A phenylalanine on a loop marks this site on an ACT domain-containing protein. It lies beside strands that carry more hydrophobic side chains, along with serines and an arginine, and a 63-residue helical minibinder is modelled against this surface. All structures and changes in binding described here are predictions, not measurements.

Target: MLINQLSVFIQNKKGHLSKITKVLKDADVDIRAISVFDSAEFGILRIVVDKPEIGAEALKAAGHVVKQSYVLAVDPSDKIGSLYDIFTLLSENDVNVEYVYSFVMPSNQGSPLIILKADDQEKALALLSASDFNLIPKELVYNAH

Starting binder: SIAEKVKKFIEENKDILSEKIFEIVILYYKGDLDSAKKKSSSLSSKESELVEELLEILFLDEN

The binder's second helix covers that phenylalanine, the target's Phe42, as well as its Phe9, Phe37 and Ile44. Each variant is made from the template, meaning the best design so far, and its swaps are kept only if it does better.

The first variant makes the swaps K14R and Y29F. The binder's loop residue Lys14 rests on target Val65 and forms a backbone hydrogen bond to target Lys67, while Tyr29 of helix 2 touches target Ser39. When you put these into the binder, predicted affinity falls. No reliable bound arrangement emerges to explain why.

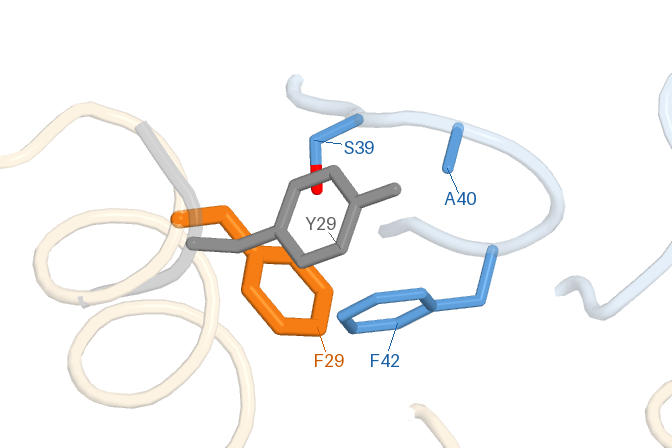
Y29F laid onto the template's pose near target Ser39, Ala40 and Phe42, with the old side chain gray, the new one orange and target residues blue. The close-ups each come from a single predicted structure, whose polar contacts are dashed; the discussion ignores those that don't recur across predictions.

Next, K14R comes with I26V, which shortens a helix 2 isoleucine lying against target Phe37, Asp38 and Phe42. The binder carrying both is predicted to underperform the template. Its placement is uncertain, and neither swap can be singled out.

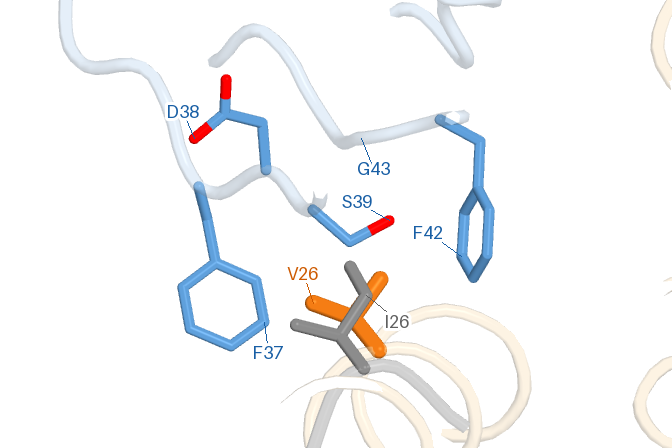
I26V beside target Phe37, Asp38 and Phe42.

A3I, K14W and E19R alter binder Ala3, which grazes target Gln11 and Glu41, along with binder Lys14 and Glu19. That helix 2 glutamate hydrogen-bonds to the target's Ser7 and Ser69 and forms a salt bridge with its Arg46. In this mutant, computed binding is diminished. The pose is unresolved, but putting a positive charge near an arginine plausibly causes repulsion.

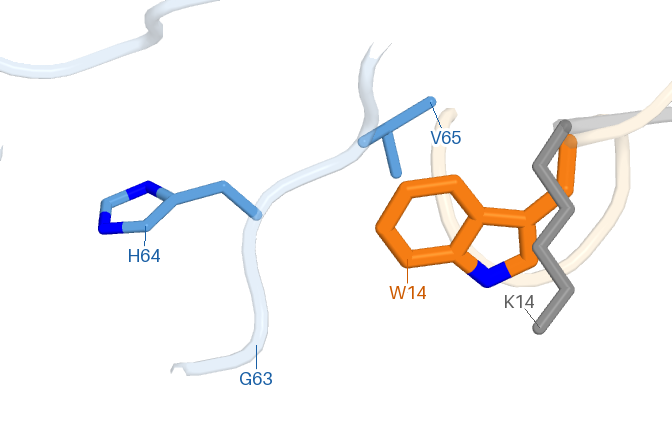
K14W overlaid on the template's pose near target Gly63, His64 and Val65.

K14R now joins F22M and L27Y. In helix 2, Phe22 sits against target Phe9, Phe42, Gly43 and Ile44, and Leu27 against target Phe37. When it comes to this trio, predicted binding gets better, and it becomes the template. Binder Arg14 and Tyr27 keep their predecessors' partners, while Met22 gives up target Gly43 and binder Ile26 gains target Gly43 and Ile44. Flexible methionine may let the helix settle differently, though the credit cannot be divided.

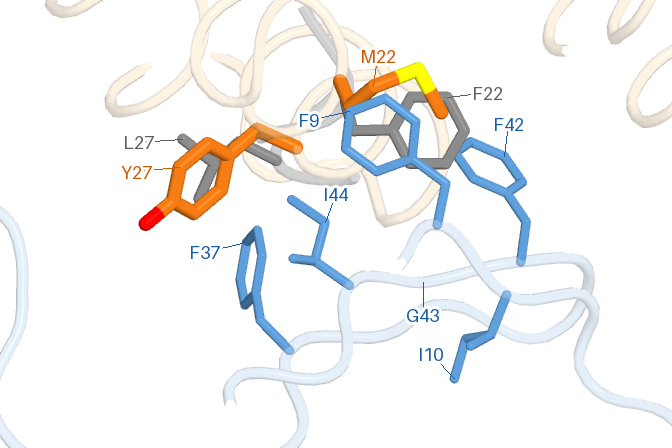
F22M and L27Y among target Phe9, Phe37, Phe42 and Ile44.

S18L changes a binder loop serine that brushes target Phe9, and I26V trims the isoleucine now touching target Phe37, Phe42, Gly43 and Ile44. When you put both in, expected affinity falls sharply. Without a dependable model of the complex, the cause stays open.

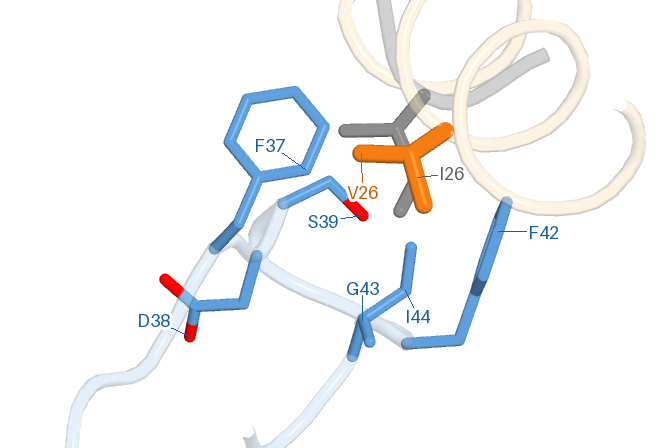
I26V facing target Phe37, Phe42, Gly43 and Ile44.

I26V is then paired with Y27F, which removes the hydroxyl from the ring resting on target Phe37. This variant underperforms the template in modelled binding. Binder Phe27 keeps that contact, but Val26 trades target Gly43 and Ile44 for Asp38, so thinner hydrophobic packing may be responsible.

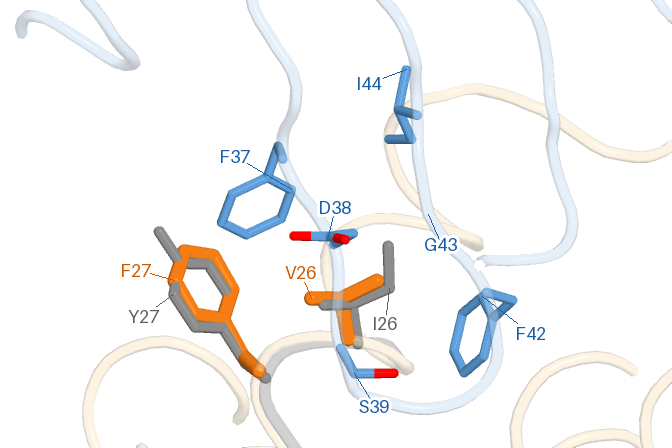
I26V and Y27F near target Phe37, Asp38, Phe42 and Ile44.

M22Y and E23Q both lie in helix 2, where Met22 contacts target Phe9, Phe42 and Ile44. Binder Glu23 touches the target's Phe37 and pairs with its Arg46, while sitting near its like-charged Glu98. For this mutant, predicted binding is greatly diminished. No clear pose results; a rigid polar ring in a greasy patch and a lost salt bridge could both contribute.

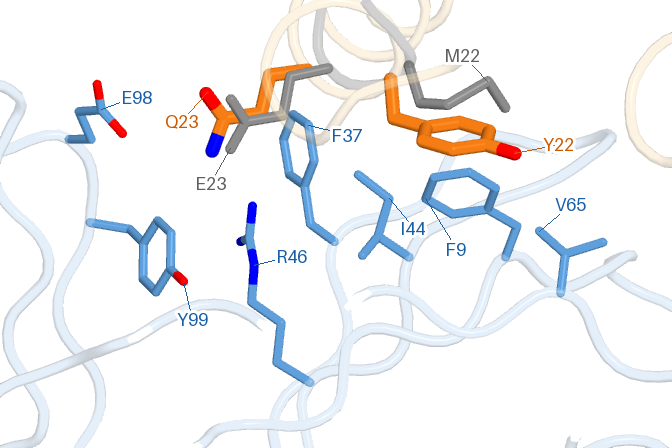
E23Q and M22Y overlaid on the template's pose near target Phe9, Phe37, Ile44 and Arg46.

I10A shrinks a helix 1 residue lying on target Phe9 and Val65, and K38N changes a helix 3 lysine that skims target Asn96. Now, with this pair, computed binding gets worse. Binder Ala10 hardly reaches those partners and Asn38 has no lasting contact. The lost hydrophobic cover probably outweighs gains elsewhere, including a salt bridge from binder Glu4 to target Lys13.

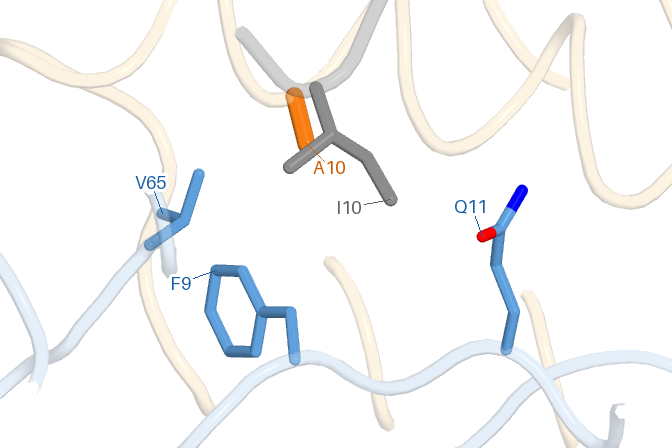
I10A beside target Phe9, Gln11 and Val65.

E19L, K38R and L58I replace the binder's serine-bonding glutamate, that same peripheral lysine, and a helix 4 leucine touching target Phe42. When you introduce all three, predicted affinity drops steeply. The binder finds no convincing position, perhaps because leucine can supply neither glutamate's hydrogen bonds nor its charge.

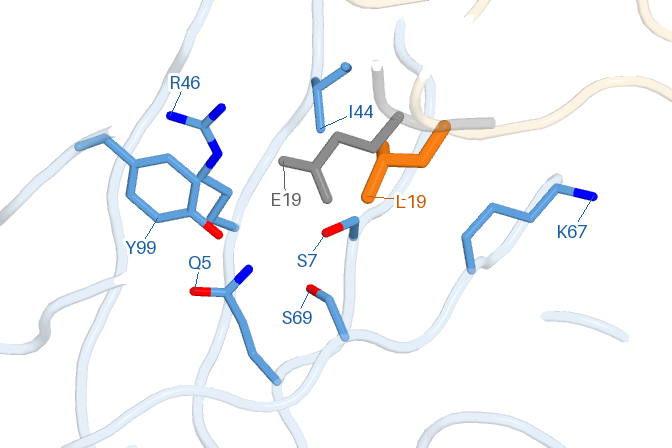
E19L near target Ser7, Ile44, Arg46 and Ser69.

V6L enlarges a helix 1 contact with target Phe42, while E19Y puts a ring where the glutamate meets target Ser7, Ser69 and Arg46. This binder is predicted to trail the template by a wide margin. Its contacts are uncertain, but a bulky, neutral tyrosine seems a poor substitute for a carboxylate.

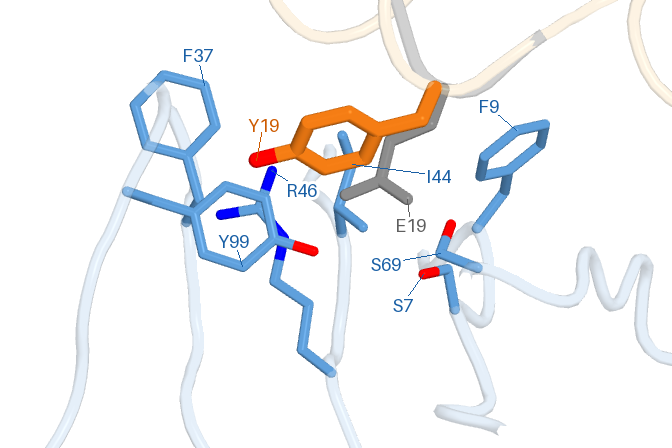
E19Y overlaid on the template's pose near target Ser7, Arg46 and Ser69.

L17K, E19Q and E23A change a loop leucine whose backbone bonds to target Lys67, and both glutamates that pair with target Arg46. The mutant's expected binding is much diminished, with no settled pose. Glutamine can still hydrogen-bond, which hints that charge matters, although three swaps blur the inference.

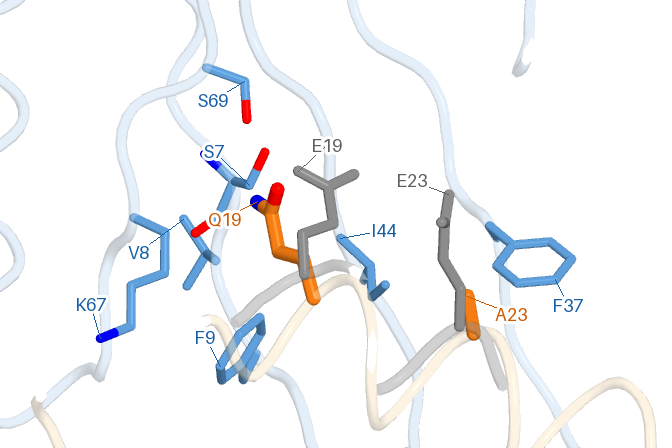
E19Q and E23A overlaid on the template's pose near target Ser7, Phe37 and Ser69.

M22Q makes the methionine amid the target's hydrophobic residues polar. It comes with Y29F, at a tyrosine that now touches target Ser39 and hydrogen-bonds to target Glu41. As for this pair, modelled binding gets far worse. No trustworthy complex appears; burying an amide without bonding partners is one plausible cost.

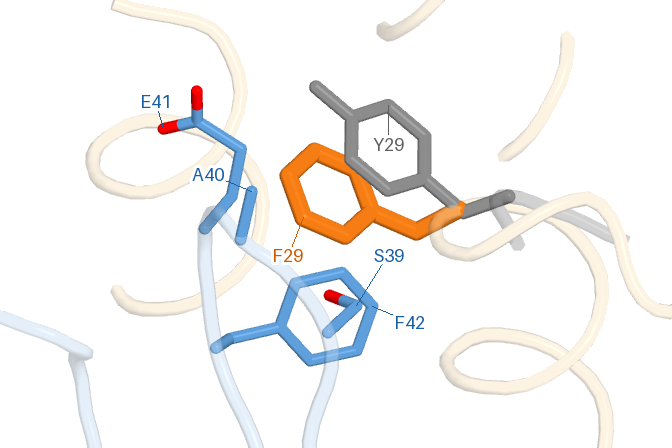
Y29F overlaid on the template's pose near target Ser39, Glu41 and Phe42.

M22R, I26V and L58Q each replace a binder side chain that leans on target Phe42. When you combine them, predicted affinity plunges. The geometry is unresolved, but charged and polar groups would likely pay dearly for shedding water against this patch.

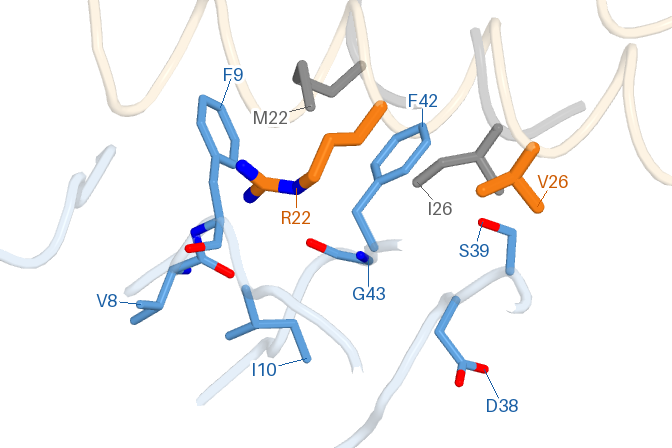
I26V and M22R overlaid on the template's pose near target Phe9, Phe42 and Gly43.

A3D adds an acid where binder Ala3 grazes target Gln11, Lys13 and Glu41, and E23Y removes one that pairs with target Arg46. The resulting binder falls far short of the template in computed binding. With no firm pose, the missing salt bridge and repulsion from target Glu41 are only candidate explanations.

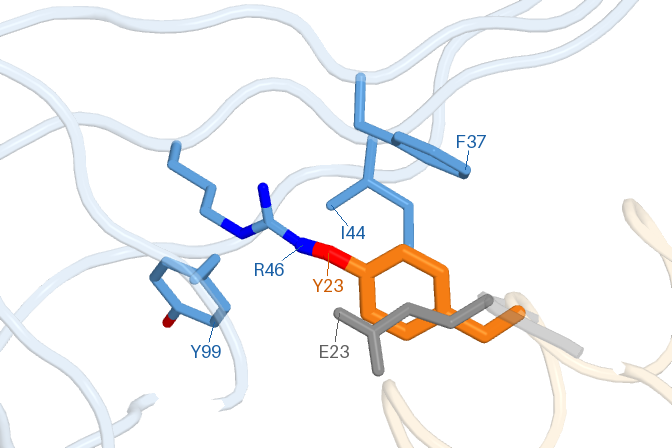
E23Y beside target Phe37, Ile44, Arg46 and Tyr99.

V6L returns with M22A, both at binder positions touching target Phe42. In this mutant, predicted binding is weakened. Binder Leu6 keeps that contact, whereas Ala22 loses it and retains target Phe9 and Ile44. Alanine probably underfills the space, and a new salt bridge between binder Lys39 and target Glu98 apparently does not compensate.

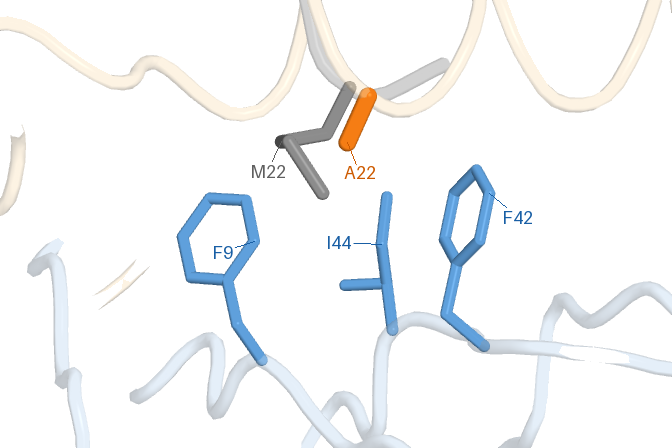
M22A among target Phe9, Phe42 and Ile44.

K7R, at a helix 1 lysine resting on target Gln11, is combined with I26V on the hydrophobic patch and Y29F, which removes the hydroxyl beside target Glu41. When it comes to these three, predicted binding gets better, and they enter the template. Binder Arg7 adds a salt bridge to target Glu41 and packing against target Phe42. Binder Phe29 lies on both, Val26 keeps the isoleucine's partners while adding target Asp38, and Arg14 bonds to the target backbone at Gly63 and His64. Since I26V and Y29F appeared earlier in losing variants, context seems to matter: arginine may take over the polar role of the tyrosine.

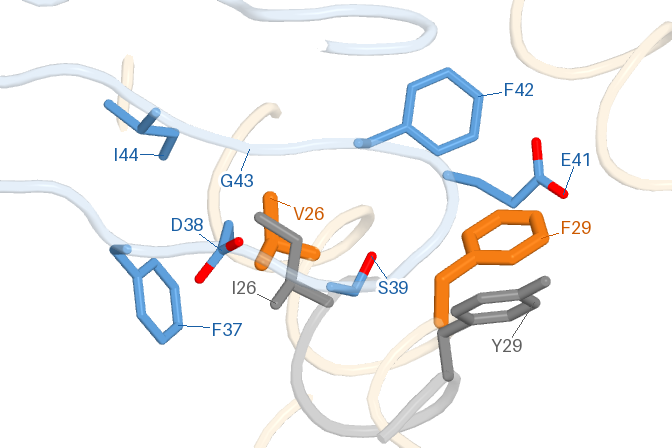
I26V and Y29F near target Phe37, Asp38, Glu41 and Phe42.

R7L removes that new partner of target Glu41, and L17P alters the loop residue bonded to target Lys67. When you make both swaps, expected affinity falls heavily. No reliable pose remains, but leucine cannot form a salt bridge, and proline, which lacks a backbone NH, may disrupt the loop.

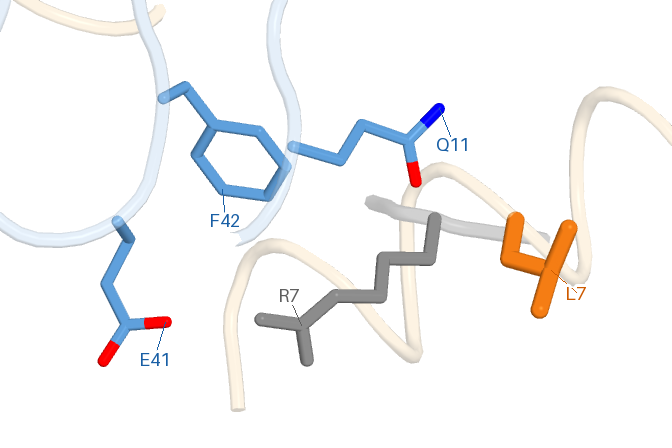
R7L overlaid on the template's pose near target Gln11, Glu41 and Phe42.

L17I changes the same loop leucine, and S44L a helix 3 serine with no persistent target contact. The binder carrying them is predicted to outperform the template, and replaces it. Binder Ile17 keeps the backbone bond and adds packing against target Phe9, which its branched shape may favor. Binder Leu44 still makes no stable contact, though an indirect contribution is possible.

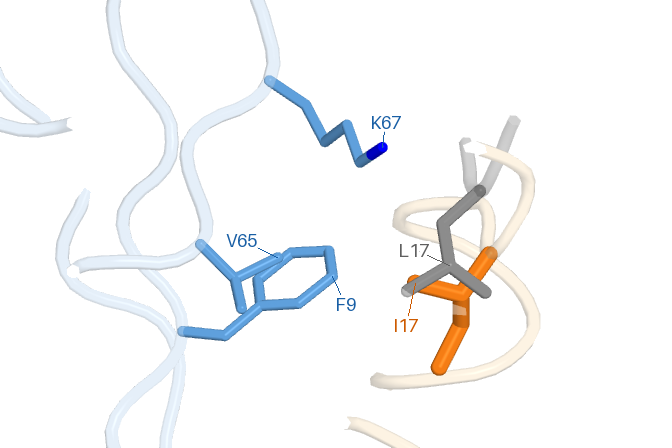
L17I beside target Phe9, Val65 and Lys67.

E11V, D15Y and F29V replace a helix 1 glutamate hydrogen-bonded to target Gln11, a loop aspartate brushing target Lys67, and the ring on target Glu41 and Phe42. This mutant's computed binding is severely diminished. Binder Val11 loses the hydrogen bond, Tyr15 stays marginal, and Val29 shifts to target Ser39 and Phe42. Binder Arg7 also releases target Glu41 and Phe42, suggesting a looser grip on that loop.

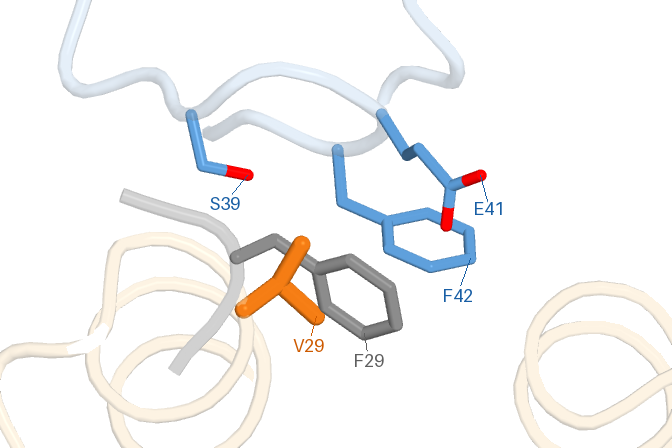
F29V near target Ser39, Glu41 and Phe42.

The best design overall carries K7R, K14R, L17I, F22M, I26V, L27Y, Y29F and S44L. Its interface is confidently modelled, and it is predicted to bind far better than the starting binder.

Final binder: SIAEKVRKFIEENRDIISEKIMEIVVYYFKGDLDSAKKKSSSLLSKESELVEELLEILFLDEN

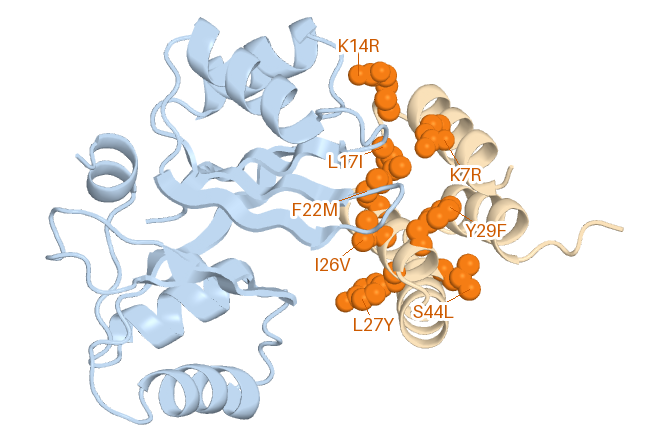
The final complex, with the target pale blue, the binder pale orange and side chains that differ from the start as orange spheres.

The predictions favor a binder that covers the target's Phe9, Phe37, Phe42 and Ile44 with well-fitted hydrophobic side chains: here the binder's Ile10, Ile17, Met22 and Val26, with rings at 27 and 29. Around this core they favor glutamates at binder positions 19 and 23 facing target Arg46, the former also bonding to target Ser7 and Ser69. Arginines suit binder position 7, beside target Glu41, and position 14, in the loop whose backbone bonds to target Lys67. Because the swaps always came in groups, each preference is an inference. The predictions argue against replacing either glutamate, making position 22 polar, charged or tiny, cutting back positions 10 or 29 to small side chains, and putting proline at 17.